Shaping a nanobody against a DUF7683 protein

How does a binder grip a surface where greasy side chains lie among acidic ones? It has to cover the hydrocarbon without shutting carboxylates away from water and leaving them unpartnered. That is the problem at this site on a DUF7683 domain-containing protein from Gammaproteobacteria, where isoleucines, alanines and tyrosines mingle with aspartates and glutamates.

Target sequence: MSNAIDGIKRAVAGYSKFANESGTHNIEVDYELKPIKLSLLQEWFDVDPEDEDVAARYLINSIEINEEQAKALQPYVIDGVIDLDKYDFRLECYTDE

Starting nanobody (VHH): QVQLVESGGGLVQAGGSLTLSCVASGRRYLRKIIGWFRQAPGKEREFVAAIFRILGTTNYADSVKGRFTISRDDAKNTVYLQMNSLKPEETAVYYCAAGGNFPPNVDDIEFYYWGQGTQVTVSS

Predicted structure:
């Protein structure tokens, strides 16, 4: 468990504001993030660092990004601009395969 | 965005075993949760088992607990469903599905991506 948590990488994904014919919103942009301290993410997303729900504590689920969070995340975007007028952005996580 | 390919279905006698495989490709953050569902003719699709691949946490439908085991091989992007002590009522098409949120829910939007299904037939 702890090794998988240490290997978590993060991205922000921009979803189309319009559903396709299947009813889903396609991901239009996908921006990799530089490493971010967990405590900063917990602060920006108002996450309890002692939450017993491990997925919540480590921000593992897909999380909607608001304007203030976009501003906080922008310096960590390797290549891209978080443009909330163009897409609905979510914070995503993954591990290397 | 995600492709899921099931395999391993077939004909088996009641009390027998099968292993289903699901090879998942596409965006890694959409493949964090892989689940198995099944659908018999004329019935609603029902949840069988799911795994949260990042943490290794698993969930099972009550009807299969103790008989089915879900597992993963992250190097192969594959999730397995080991089905033991199979019953005739478990005859169904088994589907692999991918979701983005934990915990999984059969009727939740987390399961947007589905494989083609693999037929499992359990004879009396």
């Amino acid at each position: 468990m702890s090794n998988a948590i240490d290997g978590i990488k993060r991205a922000v994904a921009g979803y189309s504001k319009f559903a396709n014919e299947s009813g889903t919103h396609n991901i239009e942009v996908d921006y990799e993030l530089k490493p971010i301290k967990l405590s900063l993410l917990q602060e920006w997303f108002d996450v309890d660092p002692e939450d017993e729900d491990v997925a919540a504590r480590y921000l593992i689920n897909s999380i909607e990004i608001n304007e203030e969070q976009a501003k906080a995340l922008q310096p960590y975007v390797i290549d891209g601009v978080i443009d909330l007028d163009k897409y609905d952005f979510r914070l995503e996580c993954y591990t290397d395969e | 965005q995600v492709q899921l390919v099931e395999s391993g279905g077939g004909l088996v006698q009641a009390g027998g075993s099968l292993t289903l495989s699901c090879v998942a490709s596409g965006r890694r953050y959409l493949r964090k949760i892989i689940g198995w569902f099944r659908q018999a003719p004329g019935k609603e699709r029902e949840f069988v088992a799911a795994i949260f691949r990042i943490l290794g946490t698993t969930n099972y439908a009550d009807s299969v607990k103790g008989r089915f085991t879900i597992s993963r091989d992250d190097a192969k992007n594959t999730v397995y469903l080991q089905m033991n002590s199979l019953k005739p009522e478990e005859t169904a098409v088994y589907y692999c599905a991918a979701g983005g949120n934990f915990p999984p829910n059969v009727d939740d939007i987390e399961f947007y991506y589905w494989g083609q299904g693999t037929q499992v037939t359990v004879s009396s």

Every structure and every effect on binding described here comes from computation, not from measurement. Numbering runs sequentially along each chain and follows no antibody scheme.

The nanobody starts with all three binding loops engaged. CDR1 lies against target Ile27, Asp30 and Tyr94, CDR2 meets target Val54, Ile60 and Thr95, and CDR3 reaches target Asn61 and Thr24. Each mutant is made from, and compared with, the best design so far, called the template.

1. Problem: What do R27A, I54E and N101S do together? Solution: Predicted binding is weaker. In the template, binder Arg27 forms a salt bridge with target Asp30, while binder Ile54 and Asn101 touch target Thr95 and Asn61, respectively. The mutant cannot be placed reliably, so its contacts are unknown. Removing a positive charge and adding a negative one may suit this acidic surface poorly, but no single substitution can be blamed.

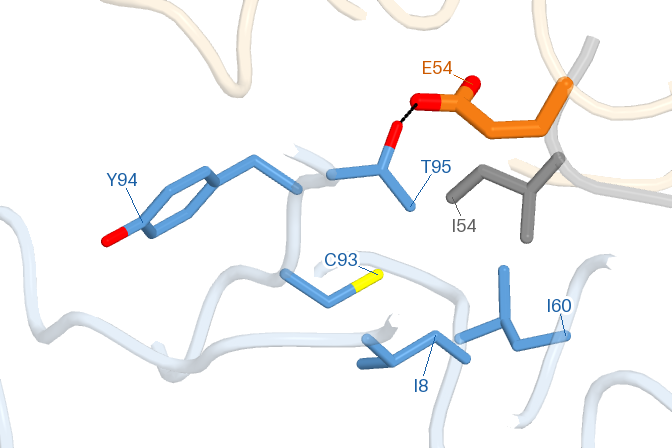
I54E near target Ile8, Ile60 and Thr95, with the old side chain gray, the new one orange and target residues blue. Here and below, any dashes link polar atoms that lie close in one sampled model; only those that persist from model to model count as bonds in the text.

2. Problem: How does CDR1 respond to R28N and Y29W? Solution: The mutant is a far poorer predicted binder, with no dependable bound structure. Binder Arg28 normally pairs with target Asp96. Binder Tyr29 nestles among target Ala13, Ile27, Glu92 and Tyr94 and hydrogen-bonds to target Asp30. Asparagine lacks the charge, and tryptophan is bulkier and lacks the hydroxyl, so either could be responsible.

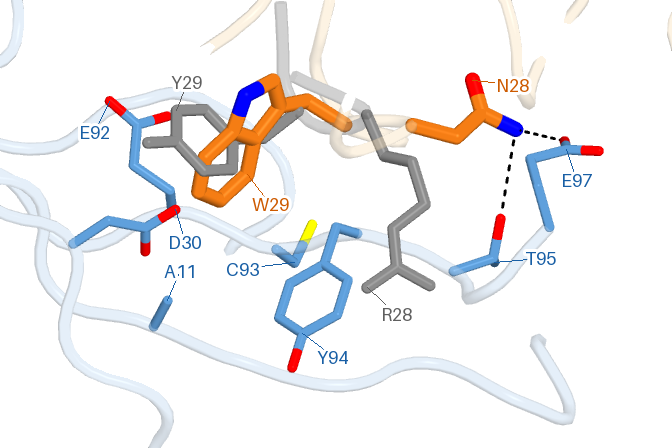
R28N and Y29W beside target Asp30, Glu92, Tyr94 and Glu97.

3. Problem: What follows from G100Q in CDR3? Solution: Predicted binding is much stronger, and this mutant becomes the template. Binder Gly100 only grazes target Asn61 and Ser62, whereas glutamine rests against Ser62 and hydrogen-bonds to target Glu92. Binder Lys32 also trades its packing against target Cys93 for a hydrogen bond to that residue's backbone, and binder Phe102 reaches target Ala55. The glutamine probably fills unused space with a polar group suited to its neighbors.

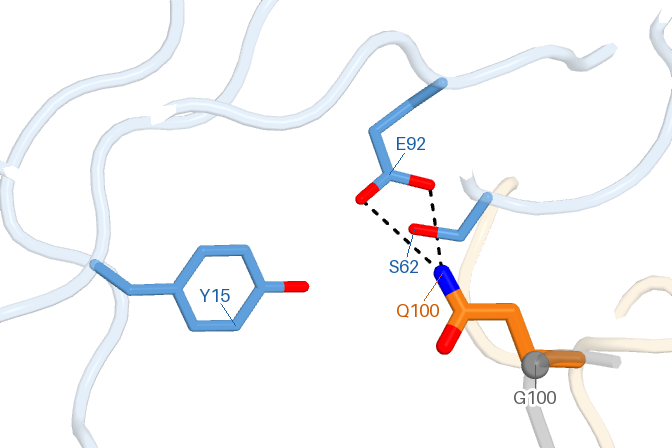
G100Q with target Tyr15, Ser62 and Glu92.

4. Problem: What is the effect of R53L, I54V and N101G? Solution: They are expected to hurt binding badly. Binder position 53 loses a marginal contact with target Glu97. Valine at binder position 54 keeps target Ile8 and Ile60 but misses Cys93 and Tyr94, which the template's isoleucine reaches. Binder Gly101 gives up a hydrogen bond to the target Ser62 backbone. Binder Lys32 gains a salt bridge with target Glu92, apparently too little to offset the thinner interface.

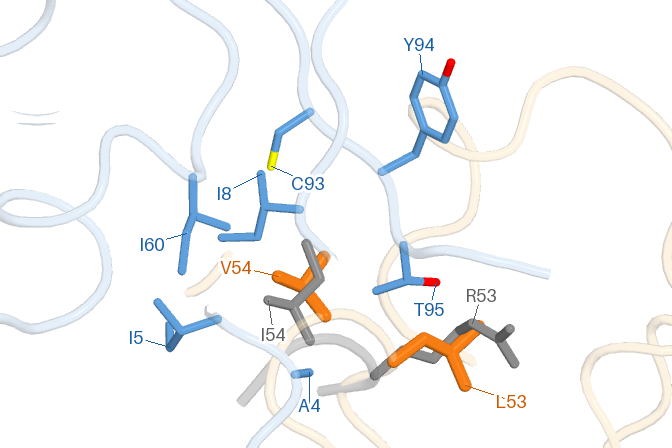
R53L and I54V near target Ile8, Ile60, Cys93 and Tyr94.

5. Problem: How do R28H, Q100S and N101M fare? Solution: The set is computed to be highly unfavorable, and its binding geometry is uncertain. The replaced residues supply a salt bridge to target Asp96 and hydrogen bonds to target Glu92 and the Ser62 backbone. Histidine is mostly neutral, serine is short and methionine has no amide, so any of those links could fail.

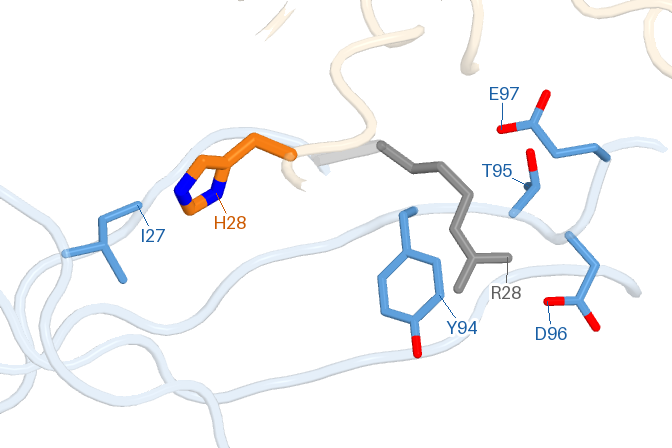
R28H laid onto the earlier design's pose, near target Tyr94, Asp96 and Glu97.

6. Problem: What about T57I in CDR2 with Y112A in CDR3? Solution: This is a better predicted binder, and both substitutions join G100Q in the template. Neither position touches the target consistently in the previous template or in the mutant. The contacts therefore do not explain the gain, and neither substitution can take sole credit.

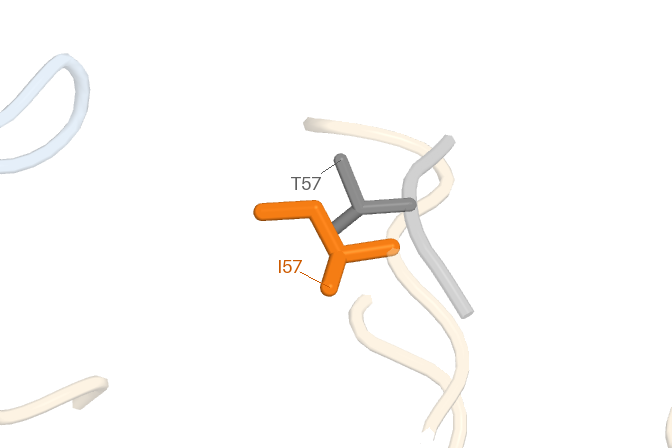
T57I, with no target residue close enough to be drawn.

7. Problem: What happens with Y29W, L30V and N101H? Solution: Predicted binding is far weaker, and no trustworthy complex emerges. At stake are binder Tyr29's hydrogen bond to target Asp30, binder Leu30's contact with target Ile27, and binder Asn101's bond to the target Ser62 backbone. Tryptophan at position 29 again accompanies a large loss, though again with other substitutions.

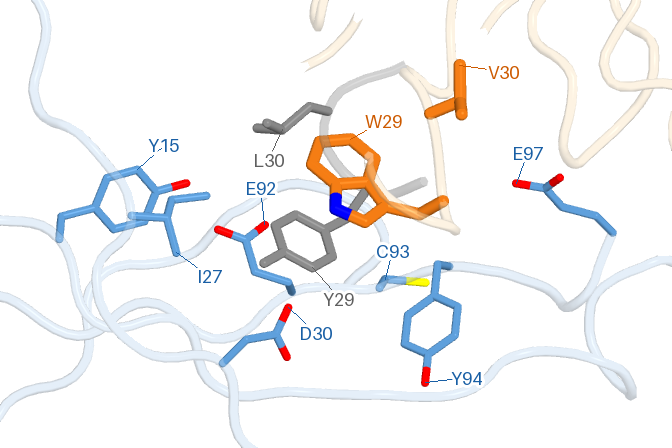
Y29W and L30V laid onto the earlier design's pose, by target Ile27, Asp30 and Tyr94.

8. Problem: How does the template take R27N and R28V? Solution: The pair is expected to hurt binding severely. Binder Arg27 and Arg28 form salt bridges with target Asp30 and Asp96, respectively, and both replacements are neutral. The mutant's placement is too uncertain to read, but stripping the positive charge from this stretch of CDR1 plausibly removes its attraction to those acids.

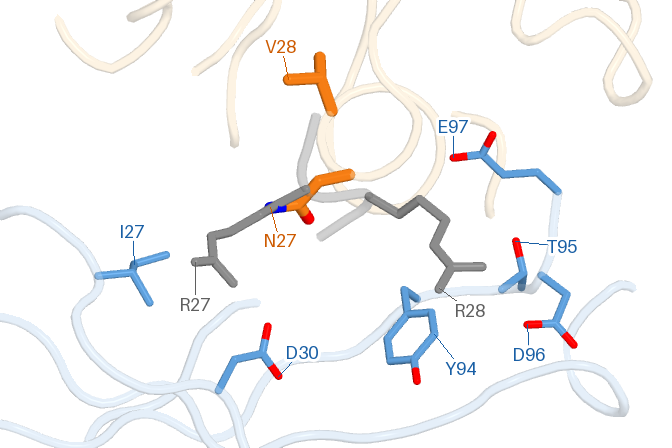
R27N and R28V laid onto the earlier design's pose, near target Ile27, Asp30 and Asp96.

9. Problem: What does R27N do when paired with F102W? Solution: Predicted binding is essentially unchanged, and the template stays. Binder Asn27 still touches target Ile27 but loses the salt bridge to target Asp30, which binder Arg28 takes over by leaving target Asp96. Binder Trp102 keeps the backbone hydrogen bond to target Asn61 but loses target Ala55. Binder Gln1 gains a bond to the target Ile27 backbone, while binder Lys32 and Gln100 lose theirs to target Cys93 and Glu92. Gains and losses seem to cancel.

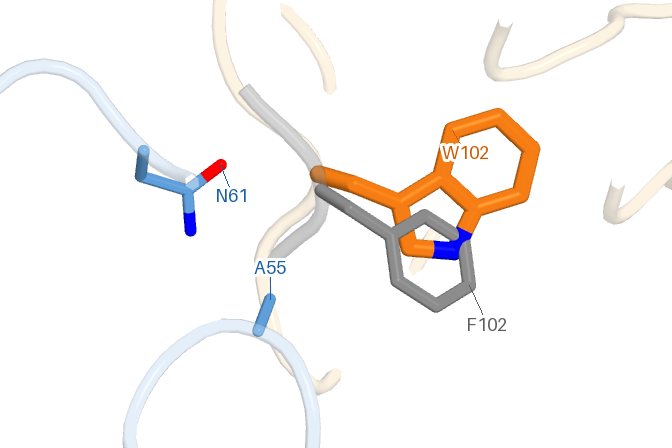
F102W beside target Ala55 and Asn61.

10. Problem: What comes of P104D in CDR3? Solution: The mutant is a poorer predicted binder. Binder Pro104 just brushes target Asp53, and aspartate puts a negative charge close to that acid. Binder Phe52 also loses contact with target Ile60. Repulsion is a likely cause, although losing proline's rigidity may contribute.

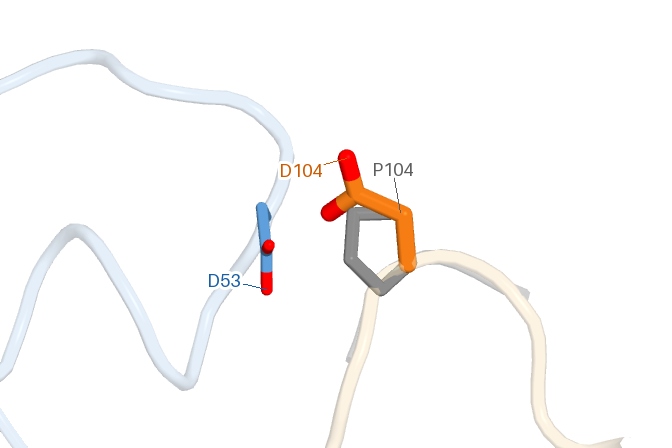
P104D next to target Asp53.

11. Problem: What does N101G do alone? Solution: It is computed to be strongly unfavorable. Binder Asn101 lies against target Asn61 and hydrogen-bonds to the Ser62 backbone, while glycine keeps only a faint touch on Asn61. Binder Leu55 loses target Val54 and Ile60, which binder Phe102 picks up. The asparagine side chain clearly matters in the model, perhaps because it holds the loops in register.

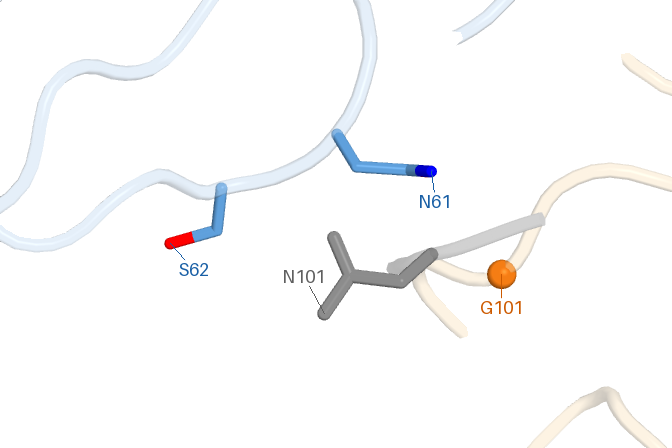
N101G with target Asn61 and Ser62.

12. Problem: How do G99A and F102W compare with the template? Solution: Predicted binding is about the same, so the mutant is not kept. Binder position 99 makes no lasting target contact with either residue. Binder Trp102 again loses target Ala55 but keeps its bond to target Asn61, and binder Ile54 slips off target Ile8. The bond to Asn61 uses the binder's backbone, which may explain why the larger ring is tolerated.

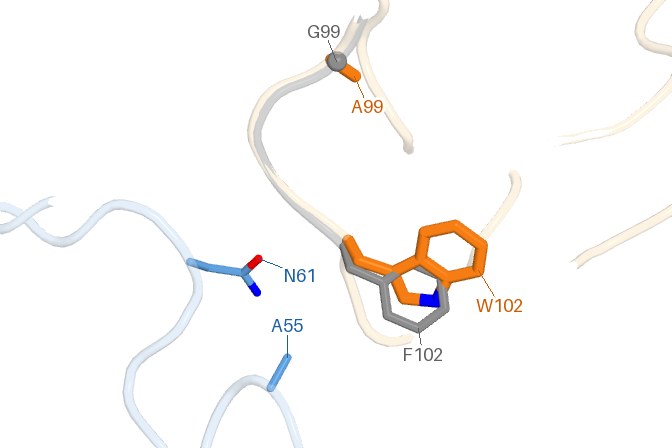
G99A and F102W, shown with target Ala55 and Asn61.

13. Problem: What is the result of Q100Y? Solution: Predicted binding is much weaker. Tyrosine still contacts target Ser62, but the hydrogen bond to target Glu92 disappears, as does binder Lys32's bond to the target Cys93 backbone. Mutant 9 loses the same bonds without a net penalty, so they may not be the whole story. A rigid ring probably fits this spot less well than a flexible amide.

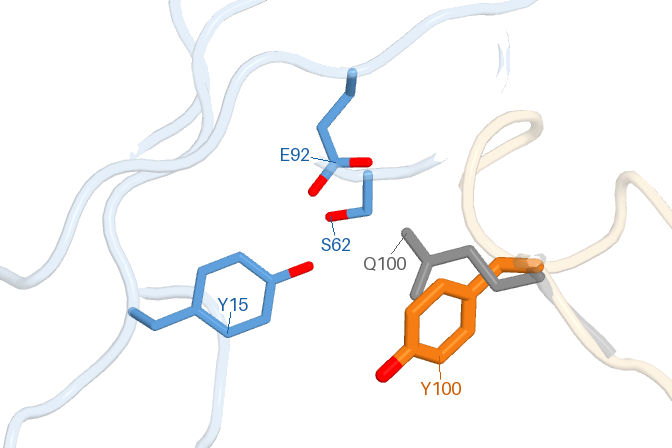
Q100Y among target Tyr15, Ser62 and Glu92.

14. Problem: How does Y29P affect the design? Solution: It gives a far poorer predicted binder, with no credible docking arrangement. Proline cannot reproduce binder Tyr29's broad packing from target Ala13 and Ile27 to Tyr94, or its hydrogen bond to target Asp30. It also constrains the backbone, so the loss may reflect a distorted CDR1 as well as a missing aromatic ring.

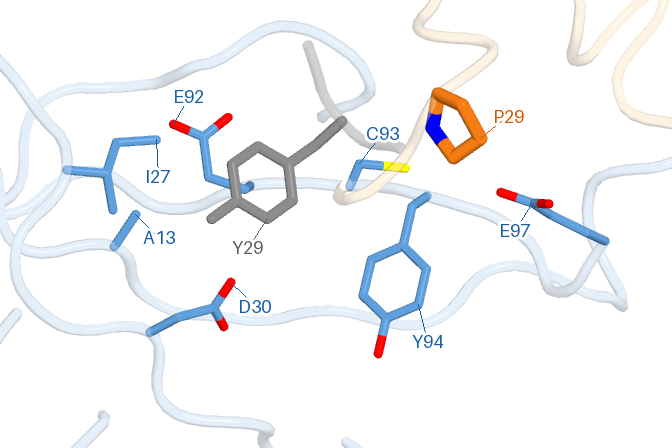
Y29P laid onto the earlier design's pose, among target Ala13, Ile27, Asp30 and Tyr94.

15. Problem: What do R27N, I33V and F102W do together? Solution: They are expected to help binding, and all three enter the template. The contacts shift much as in mutant 9: binder Arg28 moves to target Asp30, binder Gln1 engages target Asn26 and Ile27, and binder Gln100 releases target Glu92. Binder Asn27 now only skims target Ile27. I33V is the sole difference from mutant 9, so it appears to tip the balance. Neither residue at position 33 holds a target contact, leaving the mechanism unexplained.

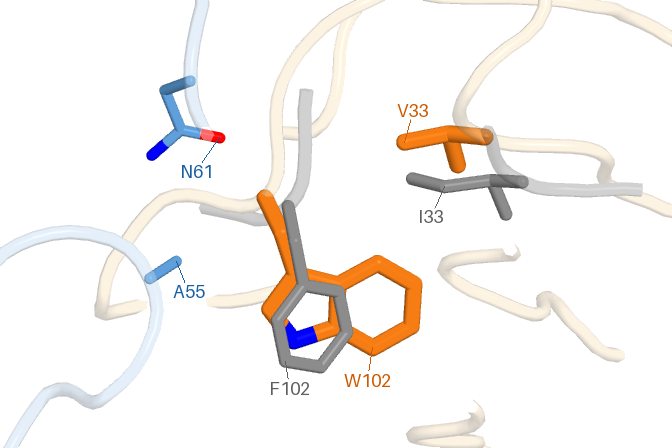
I33V and F102W, shown with target Ala55 and Asn61.

16. Problem: What does F52W do in CDR2? Solution: It is computed to be unfavorable. Both rings lie against target Ala55 and Ile60, so the extra bulk finds no new partner. Meanwhile binder Ile54 loses target Thr95, and binder Leu55 loses target Ala55. Tryptophan may displace its neighbors, at a cost that outweighs separating the like charges of binder Asp74 and target Glu97.

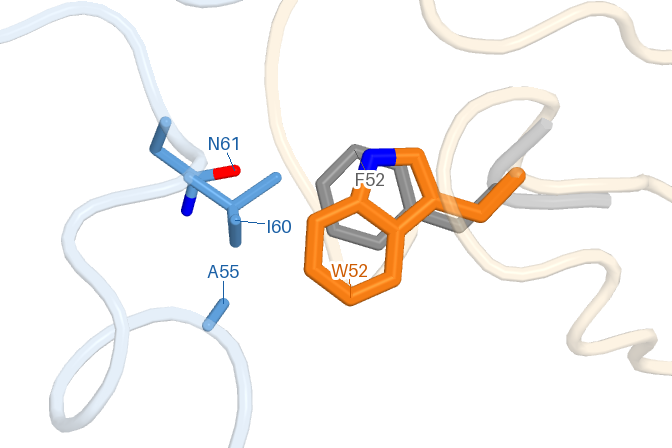
F52W near target Ala55, Ile60 and Asn61.

17. Problem: What is the outcome of R28Y with N101V? Solution: Predicted binding is far weaker, and the bound orientation is unresolved. In this template, binder Arg28 pairs with target Asp30 and Glu32, while binder Asn101 hydrogen-bonds to the target Ser62 backbone. Tyrosine lacks the charge and valine the amide, so both could contribute.

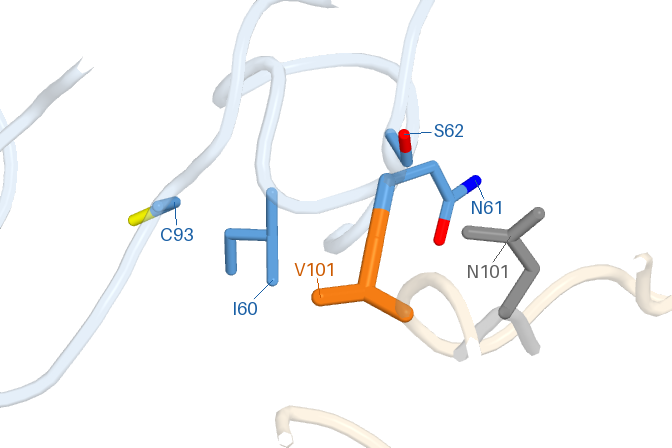
N101V beside target Ile60, Asn61, Ser62 and Cys93.

The best design overall is mutant 15, which carries R27N, I33V, T57I, G100Q, F102W and Y112A. It is a far better predicted binder than the start, with a confidently modelled interface.

Final sequence: QVQLVESGGGLVQAGGSLTLSCVASGNRYLRKVIGWFRQAPGKEREFVAAIFRILGITNYADSVKGRFTISRDDAKNTVYLQMNSLKPEETAVYYCAAGQNWPPNVDDIEFAYWGQGTQVTVSS

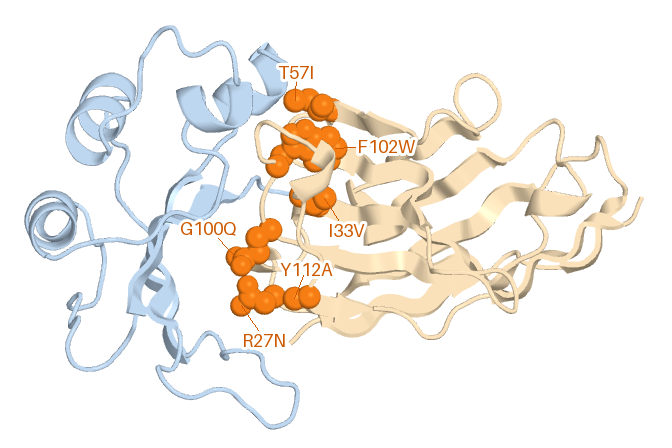
The whole final complex, with the target pale blue, the binder pale orange and side chains that differ from the start as orange spheres.

What does this target want from a binder? In CDR1, the predictions favor Tyr29, whose ring covers nonpolar surface while it hydrogen-bonds to target Asp30. They also appear to favor positive charge nearby: in the final model, binder Arg28 pairs with target Asp30 and Glu32, and binder Lys32 with target Glu92. Arg28 is never changed alone, however, and Lys32 is untested.

In CDR3, the predictions favor amides. Binder Gln100 sits against target Ser62 and ends up hydrogen-bonded to target Tyr15, while binder Asn101 holds the Ser62 backbone. Position 102 bonds through its own backbone and accepts phenylalanine or tryptophan in the combinations tried. In CDR2, binder Phe52, Ile54 and Leu55 provide hydrophobic cover for the patch around target Ile60.

The substitutions to avoid, by these predictions, are proline at binder position 29, tryptophan at 52, glycine or tyrosine at 100, glycine at 101 and aspartate at 104, beside target Asp53. Evidence from combined substitutions also argues against tryptophan at 29 and against removing the charge at 28.